User: The target is a DUF6894 domain-containing protein from Methylorubrum.

Target sequence: MPRYFFDVEDGDRTVDEVGMELEGPRAAAVEAMKTLLEIGRFEVVIKDERRLTGVVRDESGKSVYRTEMAIEADWIINDGQARVPA

Starting antibody Fv, numbered sequentially along VH and along VL: VH: QVQLVQSGAEVKKPGSSVKVSCKASGGTLSFFFVGWVRQAPGQGLEWVGSVFPPKGTTNYARKFQGRVTITADKSSNIAYMELTSLRFEDTAVYYCARGYAGAERRKKGYKLGFIEVWGQGTTVTVSS VL: QSALTQPPSASGSPGQSVTISCTGTYNDIGKNNSVSWYQQHAGKVPKLMIFEVSYRLSGVPDRFSGSKSGNTASLTVSGLQAEDEADYYCSSWDTSLNALVFGGGTKLTVL

Co-folded model of the target and the binder:
Amino acid sequence: MPRYFFDVEDGDRTVDEVGMELEGPRAAAVEAMKTLLEIGRFEVVIKDERRLTGVVRDESGKSVYRTEMAIEADWIINDGQARVPA
Amino acid sequence: QVQLVQSGAEVKKPGSSVKVSCKASGGTLSFFFVGWVRQAPGQGLEWVGSVFPPKGTTNYARKFQGRVTITADKSSNIAYMELTSLRFEDTAVYYCARGYAGAERRKKGYKLGFIEVWGQGTTVTVSS
Amino acid sequence: QSALTQPPSASGSPGQSVTISCTGTYNDIGKNNSVSWYQQHAGKVPKLMIFEVSYRLSGVPDRFSGSKSGNTASLTVSGLQAEDEADYYCSSWDTSLNALVFGGGTKLTVL
Repeated sequence: MPRYFFDVEDGDRTVDEVGMELEGPRAAAVEAMKTLLEIGRFEVVIKDERRLTGVVRDESGKSVYRTEMAIEADWIINDGQARVPA
Repeated sequence: QVQLVQSGAEVKKPGSSVKVSCKASGGTLSFFFVGWVRQAPGQGLEWVGSVFPPKGTTNYARKFQGRVTITADKSSNIAYMELTSLRFEDTAVYYCARGYAGAERRKKGYKLGFIEVWGQGTTVTVSS
Repeated sequence: QSALTQPPSASGSPGQSVTISCTGTYNDIGKNNSVSWYQQHAGKVPKLMIFEVSYRLSGVPDRFSGSKSGNTASLTVSGLQAEDEADYYCSSWDTSLNALVFGGGTKLTVL
């Protein structure tokens, strides 16, 4: 089976040097999205990281898929409130 | 939910080797550390070592260096720990563990911060 | 010997608070925010309760809390219940050993 490499970026880049055998590029894309979801639940809590980027590379080193997980969140400040809740 | 299922109990003679497998289901080993922790009868938890699958880099506790090999196959979602030159004091339950880096993982290298998921354990008994 | 020092036992009555200490050095607890706490009931596998000093894993009751000061981390169990009776282990990354280290464990008894 073809091999795909999953790089993750969140300010710093973690390069996947080992990769993973998958049936094809669609399976690799699904695996990349699952990986971002798995690590995201810790990155948000520990580092308050709101954006993670995943890139799938094939065996030739060519990028074939890009995915991004982002959380946009703001407090809604009503009239008469002076500050963000604690 | 993520589960780690380990291979069955082993009885070994001193001087032999053991290889314990750990299969992840309901989650991935990619971008998580796979570690091994042991617990001798009536004793506490002891770190054996880990592998970081994206890099294949390993970290072994000093007392096991030269005797342990920890590997992970991301495609099969299986990790292995092989311990050689077994001694009576190696008798323990060996836990597979999926861990994650702490807050400083990327600044100071890839360091294991905590263990989120534990396998059911594999009893290794070393006796003559 | 364990790299991190925990009292071998602790006890309390239902409804009380108990604090378990975990003392290390600057090279583990002092400079790293990687303290984690594990609960192990008799005959069971360990279970993560607290990670990164003070974050509760999802599903862990809020009566479990973690903190650190200097080279000492603490796990506090408030509103003690019978099911809290277990062994508790602390863990931290140790920069000088380049390894994860564990405390010797504390047997918590509910009276």

Advisor: Every structure and binding change here comes from computation on predicted interfaces, not from measurement.

User: Is VH R105->K harmful or helpful?

Advisor: Neither, by the prediction, so the starting design remains the template. The arginine in CDR-H3 forms salt bridges with target D10 and E43. Lysine loses them and sits near the like-charged target K47, while VH R106 also loses its bridge to E43. These pairings may be dispensable.

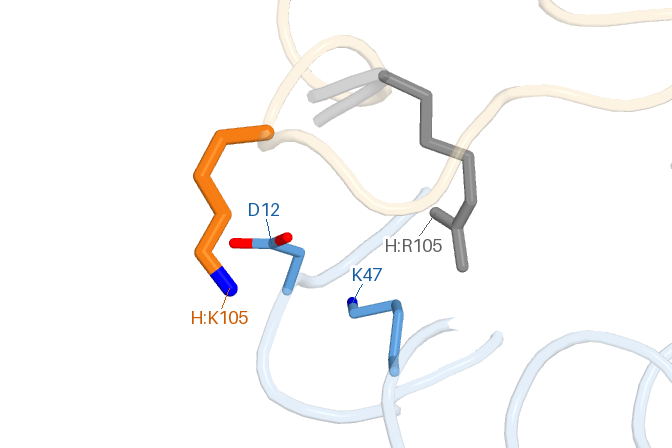
VH R105->K near target D12 and K47, with the old binder overlaid on the new pose, the old side chain gray, the new one orange and target residues blue. Throughout, dashed lines are the polar contacts of just the one model drawn; only those that persist from model to model count as bonds in the text.

User: With VH Y100->R and VL E52->V, is binding tightened or loosened?

Advisor: Greatly loosened, the model predicts. In CDR-H3, Y100 lies against I39, F42 and E43 of the target's helix and hydrogen-bonds to E43, while E52 in CDR-L2 touches target I46. The variant has no reliable pose. Arginine may be a poor substitute for a ring on this largely hydrophobic patch, but the swaps cannot be separated.

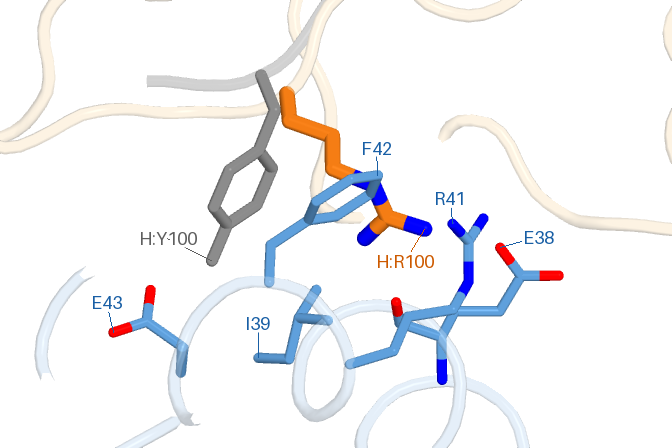
VH Y100->R overlaid on the earlier pose, with target E38, I39, R41, F42 and E43.

User: Suppose VH R105->T and VL Y55->K were introduced. What would happen to binding?

Advisor: It is expected to weaken sharply, and no dependable pose emerges. Threonine cannot make the salt bridges to target D10 and E43, and lysine puts a charge where the CDR-L2 tyrosine rests on target V45. Losing those bridges was tolerated in the first step, which casts suspicion on the VL swap without proving it responsible.

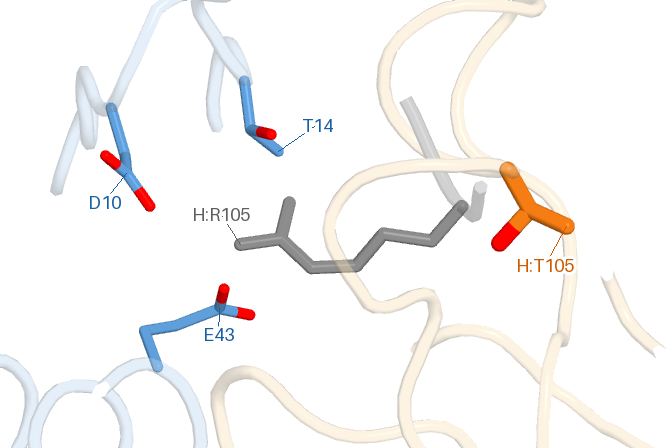
VH R105->T with target D10, T14 and E43.

User: Are VH G27->I and VL F51->L harmful or helpful together?

Advisor: Harmful, in the prediction. Isoleucine in CDR-H1 only grazes target E38, as glycine does. The framework F51 covers target F42 and I46, whereas leucine just brushes V45 and I46. Target I39 also trades its contact with VH Y100 for one with VH F31. Thinner hydrophobic cover is a plausible cause, though neither swap is isolated.

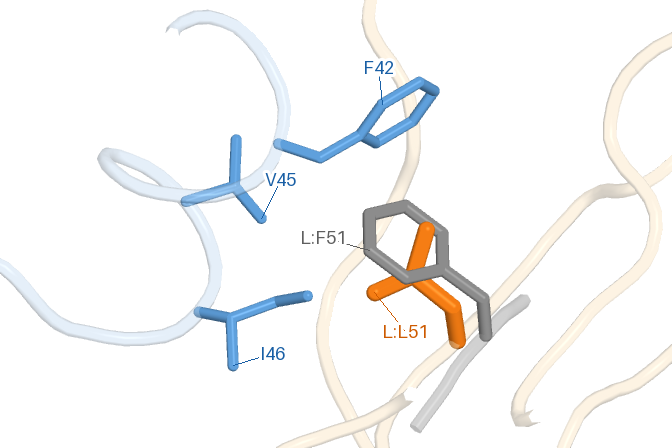
VL F51->L with target F42, V45 and I46.

User: With VH G27->P alone, is binding tightened or loosened?

Advisor: Loosened, by the look of the model. Glycine skims target E38, while proline settles against T35. VH F31 picks up target I39, but VH F32 loses it, and VH Y100 no longer packs against E43. The rigid proline may reshape CDR-H1 at its neighbours' expense.

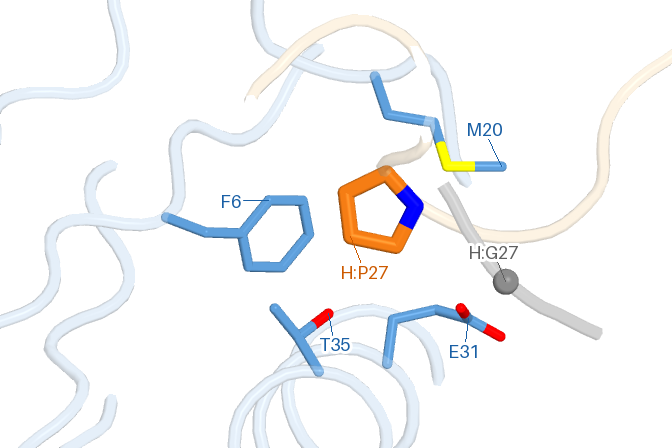
VH G27->P near target F6, M20, E31 and T35, with the old binder overlaid on the new pose.

User: Suppose the binder carried VH R98->D and VL Y55->L. What would happen?

Advisor: Predicted binding falls steeply, with no trustworthy pose. R98 in CDR-H3 pairs with target E38, although it also lies near target R41. Aspartate might suit R41 but would repel E38. Leucine, meanwhile, removes the ring resting on target V45. Either swap could be responsible.

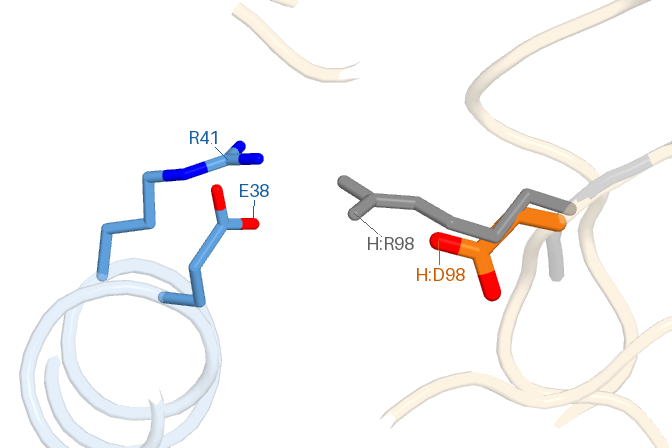
VH R98->D overlaid on the earlier pose, with target E38 and R41.

User: Is VH P53->T harmful or helpful?

Advisor: Helpful, according to the prediction, and this becomes the template. Both residues make only glancing contact with target V18 from CDR-H2. The framework VH K74 now leans on V18, while contacts lapse between VH F32 and target F42, VH F52 and T14, and VH R106 and E43. The contacts do not explain the gain, though removing a proline may let the loop settle.

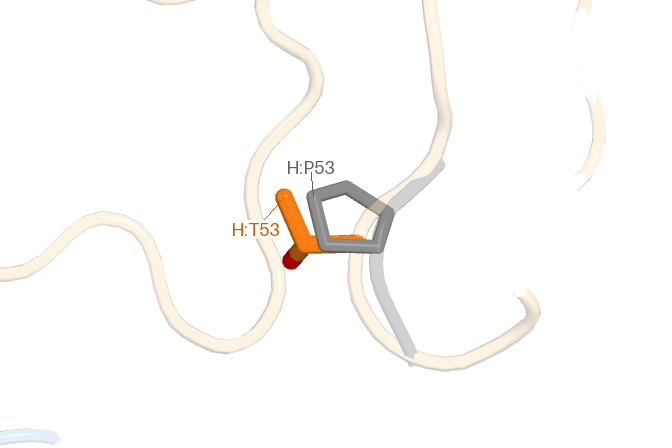
VH P53->T, with no target residue close enough to be drawn.

User: With VH K55->R and VH Y110->F, is binding tightened or loosened?

Advisor: Loosened, as modelled. K55 in CDR-H2 lies along target E17 and forms a salt bridge with it, but arginine merely brushes E17 and V18. In CDR-H3, phenylalanine keeps only a faint version of the tyrosine's contact with target T14. Both swaps are conservative, yet each seems to fit the target's loop less closely.

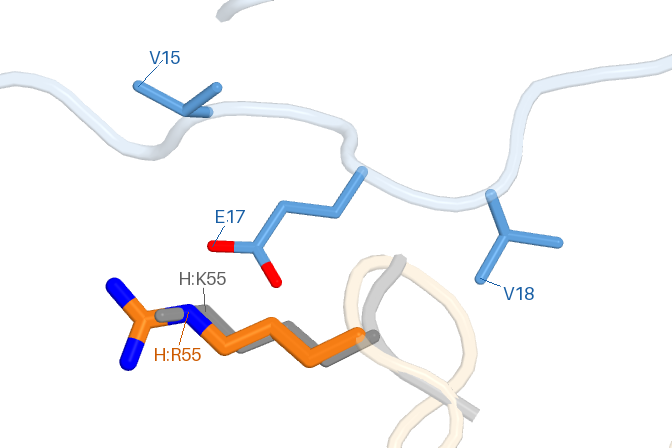
VH K55->R with target V15, E17 and V18.

User: Suppose VH F31->R and VL F51->L were introduced. What would binding do?

Advisor: The prediction is a severe drop, without a reliable pose. F31 in CDR-H1 nestles among target F6, D7, V8, T14, D16 and T35, between strand, loop and helix. Arginine would probably bury a charge against the hydrophobic ones. Leucine again takes away the ring on target F42 and I46, so the blame may be shared.

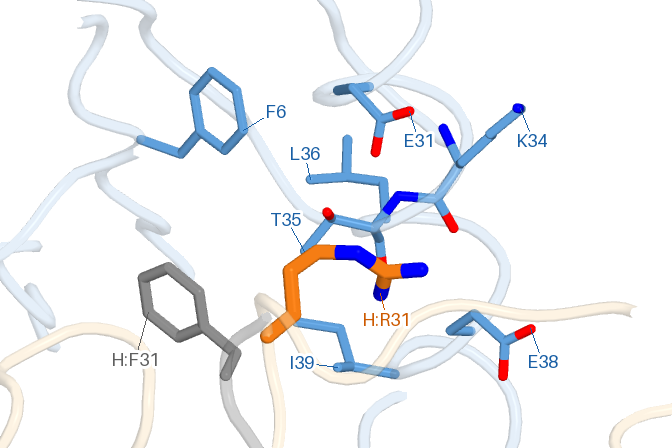
VH F31->R overlaid on the earlier pose, with target F6, E31, K34, T35, L36, E38 and I39.

User: Are VH F32->G and VH Y100->L harmful or helpful?

Advisor: Very harmful, the model suggests. F32 in CDR-H1 presses on target E38 and I39, whereas glycine makes no lasting contact. Leucine at 100 keeps target F42 but gives up I39 and E43, including the hydrogen bond. VL F51 loses target I46, and VH E116 approaches the like-charged E38. Despite a new hydrogen bond from VH S30 to target T35, removing both rings probably leaves the helix poorly covered.

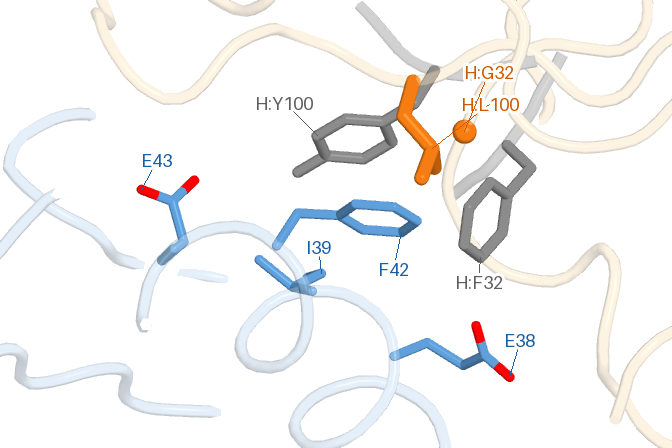
VH Y100->L and VH F32->G with target E38, I39, F42 and E43.

User: With VH G26->T and VH P54->S, is binding tightened or loosened?

Advisor: Tightened, in the prediction, and both swaps join the template. Threonine in CDR-H1 loses the glycine's faint touch on target E38. Serine in CDR-H2 keeps the proline's backbone hydrogen bond with target E17 but not the one with V18. The contacts don't account for the improvement, which may reflect loop shape, and neither swap can take sole credit.

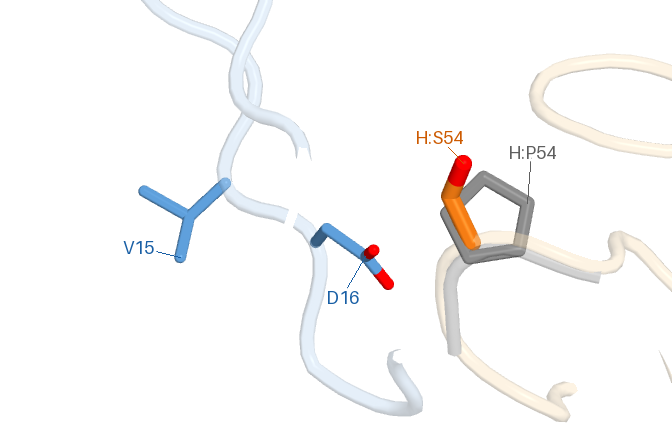
VH P54->S with target V15 and D16.

User: Suppose VH G27->P and VH S30->N were introduced together. What would happen?

Advisor: Predicted binding improves, making this the template. Proline turns a light touch on target E38 into firm contact. Serine at 30 only skims target M20, E31 and T35, but asparagine rests against F6 and T35 and hydrogen-bonds to E31 and T35, which suits its longer, polar amide. VH R106 loses contact with target K47, and VH F114 with I46. Proline alone scored worse on an earlier template, so its effect may depend on the asparagine or the intervening swaps.

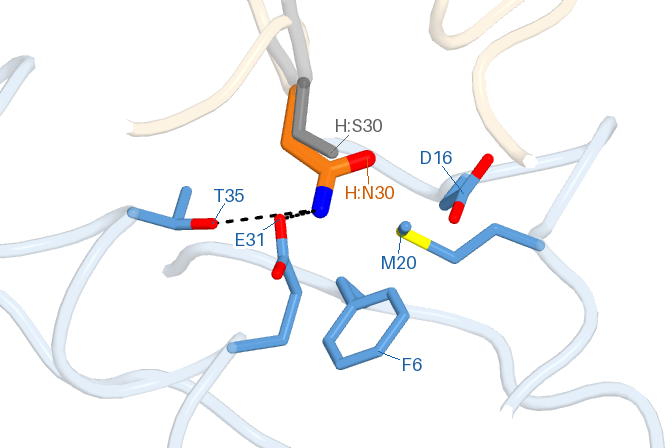
VH S30->N with target F6, D16, M20, E31 and T35.

User: Are VH F32->Y and VH F114->W harmful or helpful?

Advisor: Strongly harmful, as computed, with no dependable pose. F32 now lies against target E38, I39 and F42, and F114 in CDR-H3 also meets F42. Both replacements are aromatic but larger, so crowding around F42 is a possible cause.

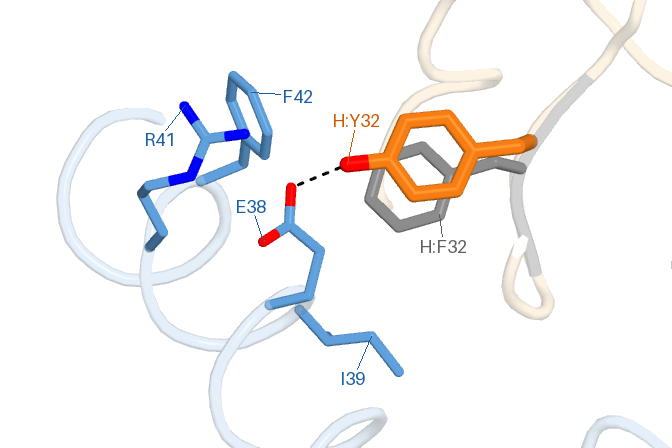
VH F32->Y with target E38, I39, R41 and F42.

User: With VH G102->K and VL E52->Y, is binding tightened or loosened?

Advisor: Much loosened, the prediction says. Where the CDR-H3 glycine hardly reaches target E43, lysine lies against it and forms salt bridges with D10 and E43. Tyrosine gives up the glutamate's contact with target I46 and only grazes F42 and E43. The pose shifts: VH T28 loses target E31 and E38, and VH N30 trades its packing against F6 for a hydrogen bond to that residue's backbone. The new contacts apparently cannot make up for the displacement.

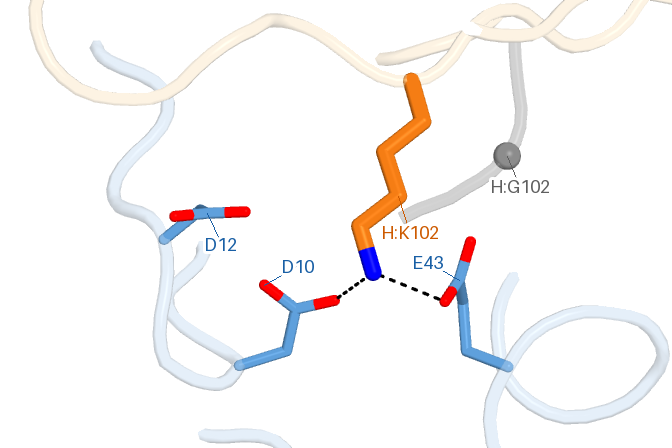
VH G102->K near target D10, D12 and E43, with the old binder overlaid on the new pose.

User: Suppose the swaps were VH F32->R and VH R106->L. What would happen?

Advisor: Binding is expected to be far weaker, and no pose is convincing. Arginine replaces the ring on target E38, I39 and F42 with a flexible, charged chain. Leucine in CDR-H3 cannot keep the salt bridge to target D10. Either loss could matter.

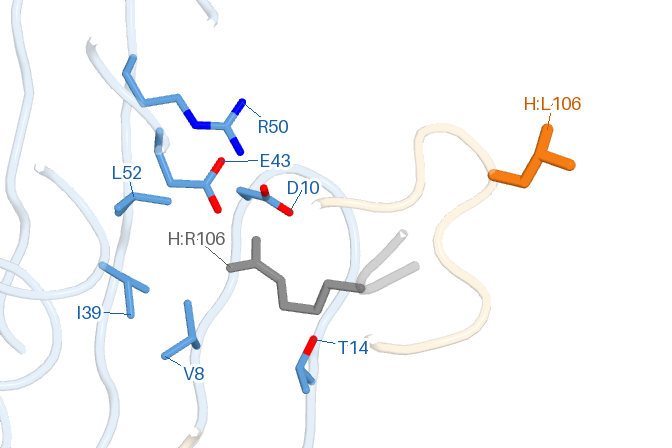
VH R106->L overlaid on the earlier pose, with target V8, D10, T14, I39, E43, R50 and L52.

User: Is VH F31->S harmful or helpful?

Advisor: Severely harmful, by the prediction, which finds no reliable pose. In this template the phenylalanine sits against target V8, T14 and I39. A small, polar serine presumably leaves that pocket empty. As the only swap, it points to F31 as an anchor.

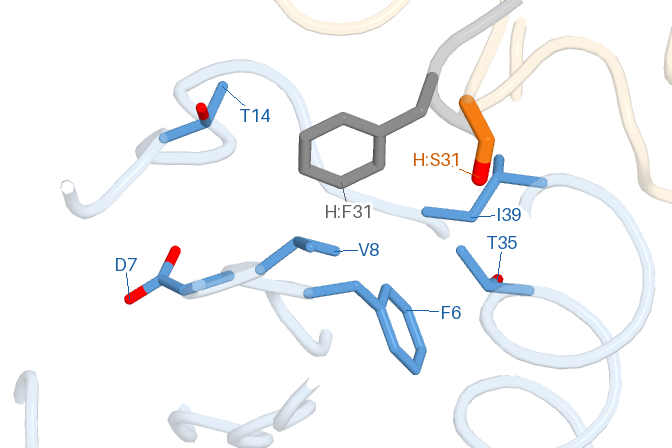
VH F31->S overlaid on the earlier pose, with target F6, D7, V8, T14, T35 and I39.

User: With VH F31->Y, is binding tightened or loosened?

Advisor: Greatly loosened, in the model. Tyrosine keeps target V8, T14 and I39 and adds a hydrogen bond to D10. VH S54 gains a backbone bond with target V18, and VH L112 reaches I46. However, VH T28 loses its hydrogen bond to target E31, VH F32 loses I39, and VH K74 loses G19. The contacts don't clearly explain so large a drop, but accommodating the hydroxyl may disturb CDR-H1.

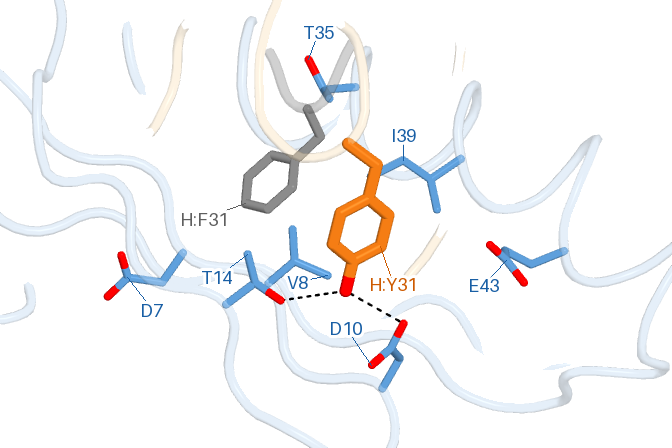
VH F31->Y with target D7, V8, D10, T14, T35, I39 and E43.

User: Which design comes out best?

Advisor: The one carrying VH G26->T, G27->P, S30->N, P53->T and P54->S, with VL unchanged. It is predicted to bind far better than the start, and its modelled interface is confident.

Final sequence: VH: QVQLVQSGAEVKKPGSSVKVSCKASTPTLNFFFVGWVRQAPGQGLEWVGSVFTSKGTTNYARKFQGRVTITADKSSNIAYMELTSLRFEDTAVYYCARGYAGAERRKKGYKLGFIEVWGQGTTVTVSS VL: QSALTQPPSASGSPGQSVTISCTGTYNDIGKNNSVSWYQQHAGKVPKLMIFEVSYRLSGVPDRFSGSKSGNTASLTVSGLQAEDEADYYCSSWDTSLNALVFGGGTKLTVL

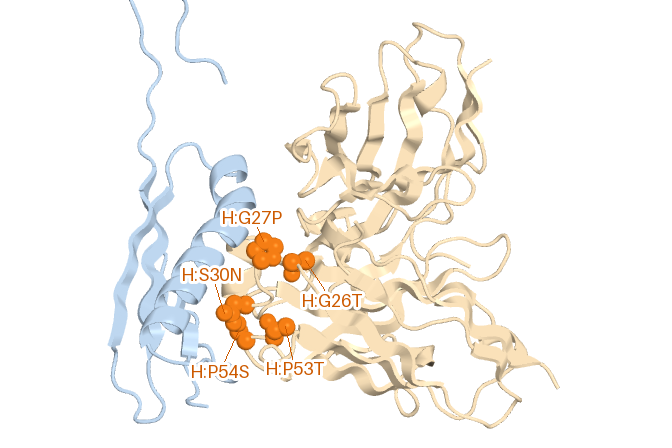
The whole final complex, with the target pale blue, the binder pale orange and side chains that differ from the start as orange spheres.

User: What does this target want from a binder?

Advisor: The predictions favor phenylalanine at VH 31, against target V8, T14 and I39, where both serine and tyrosine fare far worse. They also favor keeping the rings of VH F32, Y100 and F114 and VL F51 and Y55 over the helix's hydrophobic I39, F42, V45 and I46, although that evidence comes from paired swaps.

Around these, the favored design has polar partners: VH T28 for target E31, and VH N30, introduced with P27, for E31 and T35. Positive VH R98, K55, K74 and R106 meet target E38, E17, D16 and D10 respectively, while negative VH E116 meets R41. In CDR-H2, the predictions prefer threonine to proline at 53 and, alongside VH T26, serine at 54, whose backbone still bonds to target E17.

They argue against shrinking, enlarging or charging the aromatic core, and against adding salt bridges or hydrogen bonds at the cost of the CDR-H1 fit.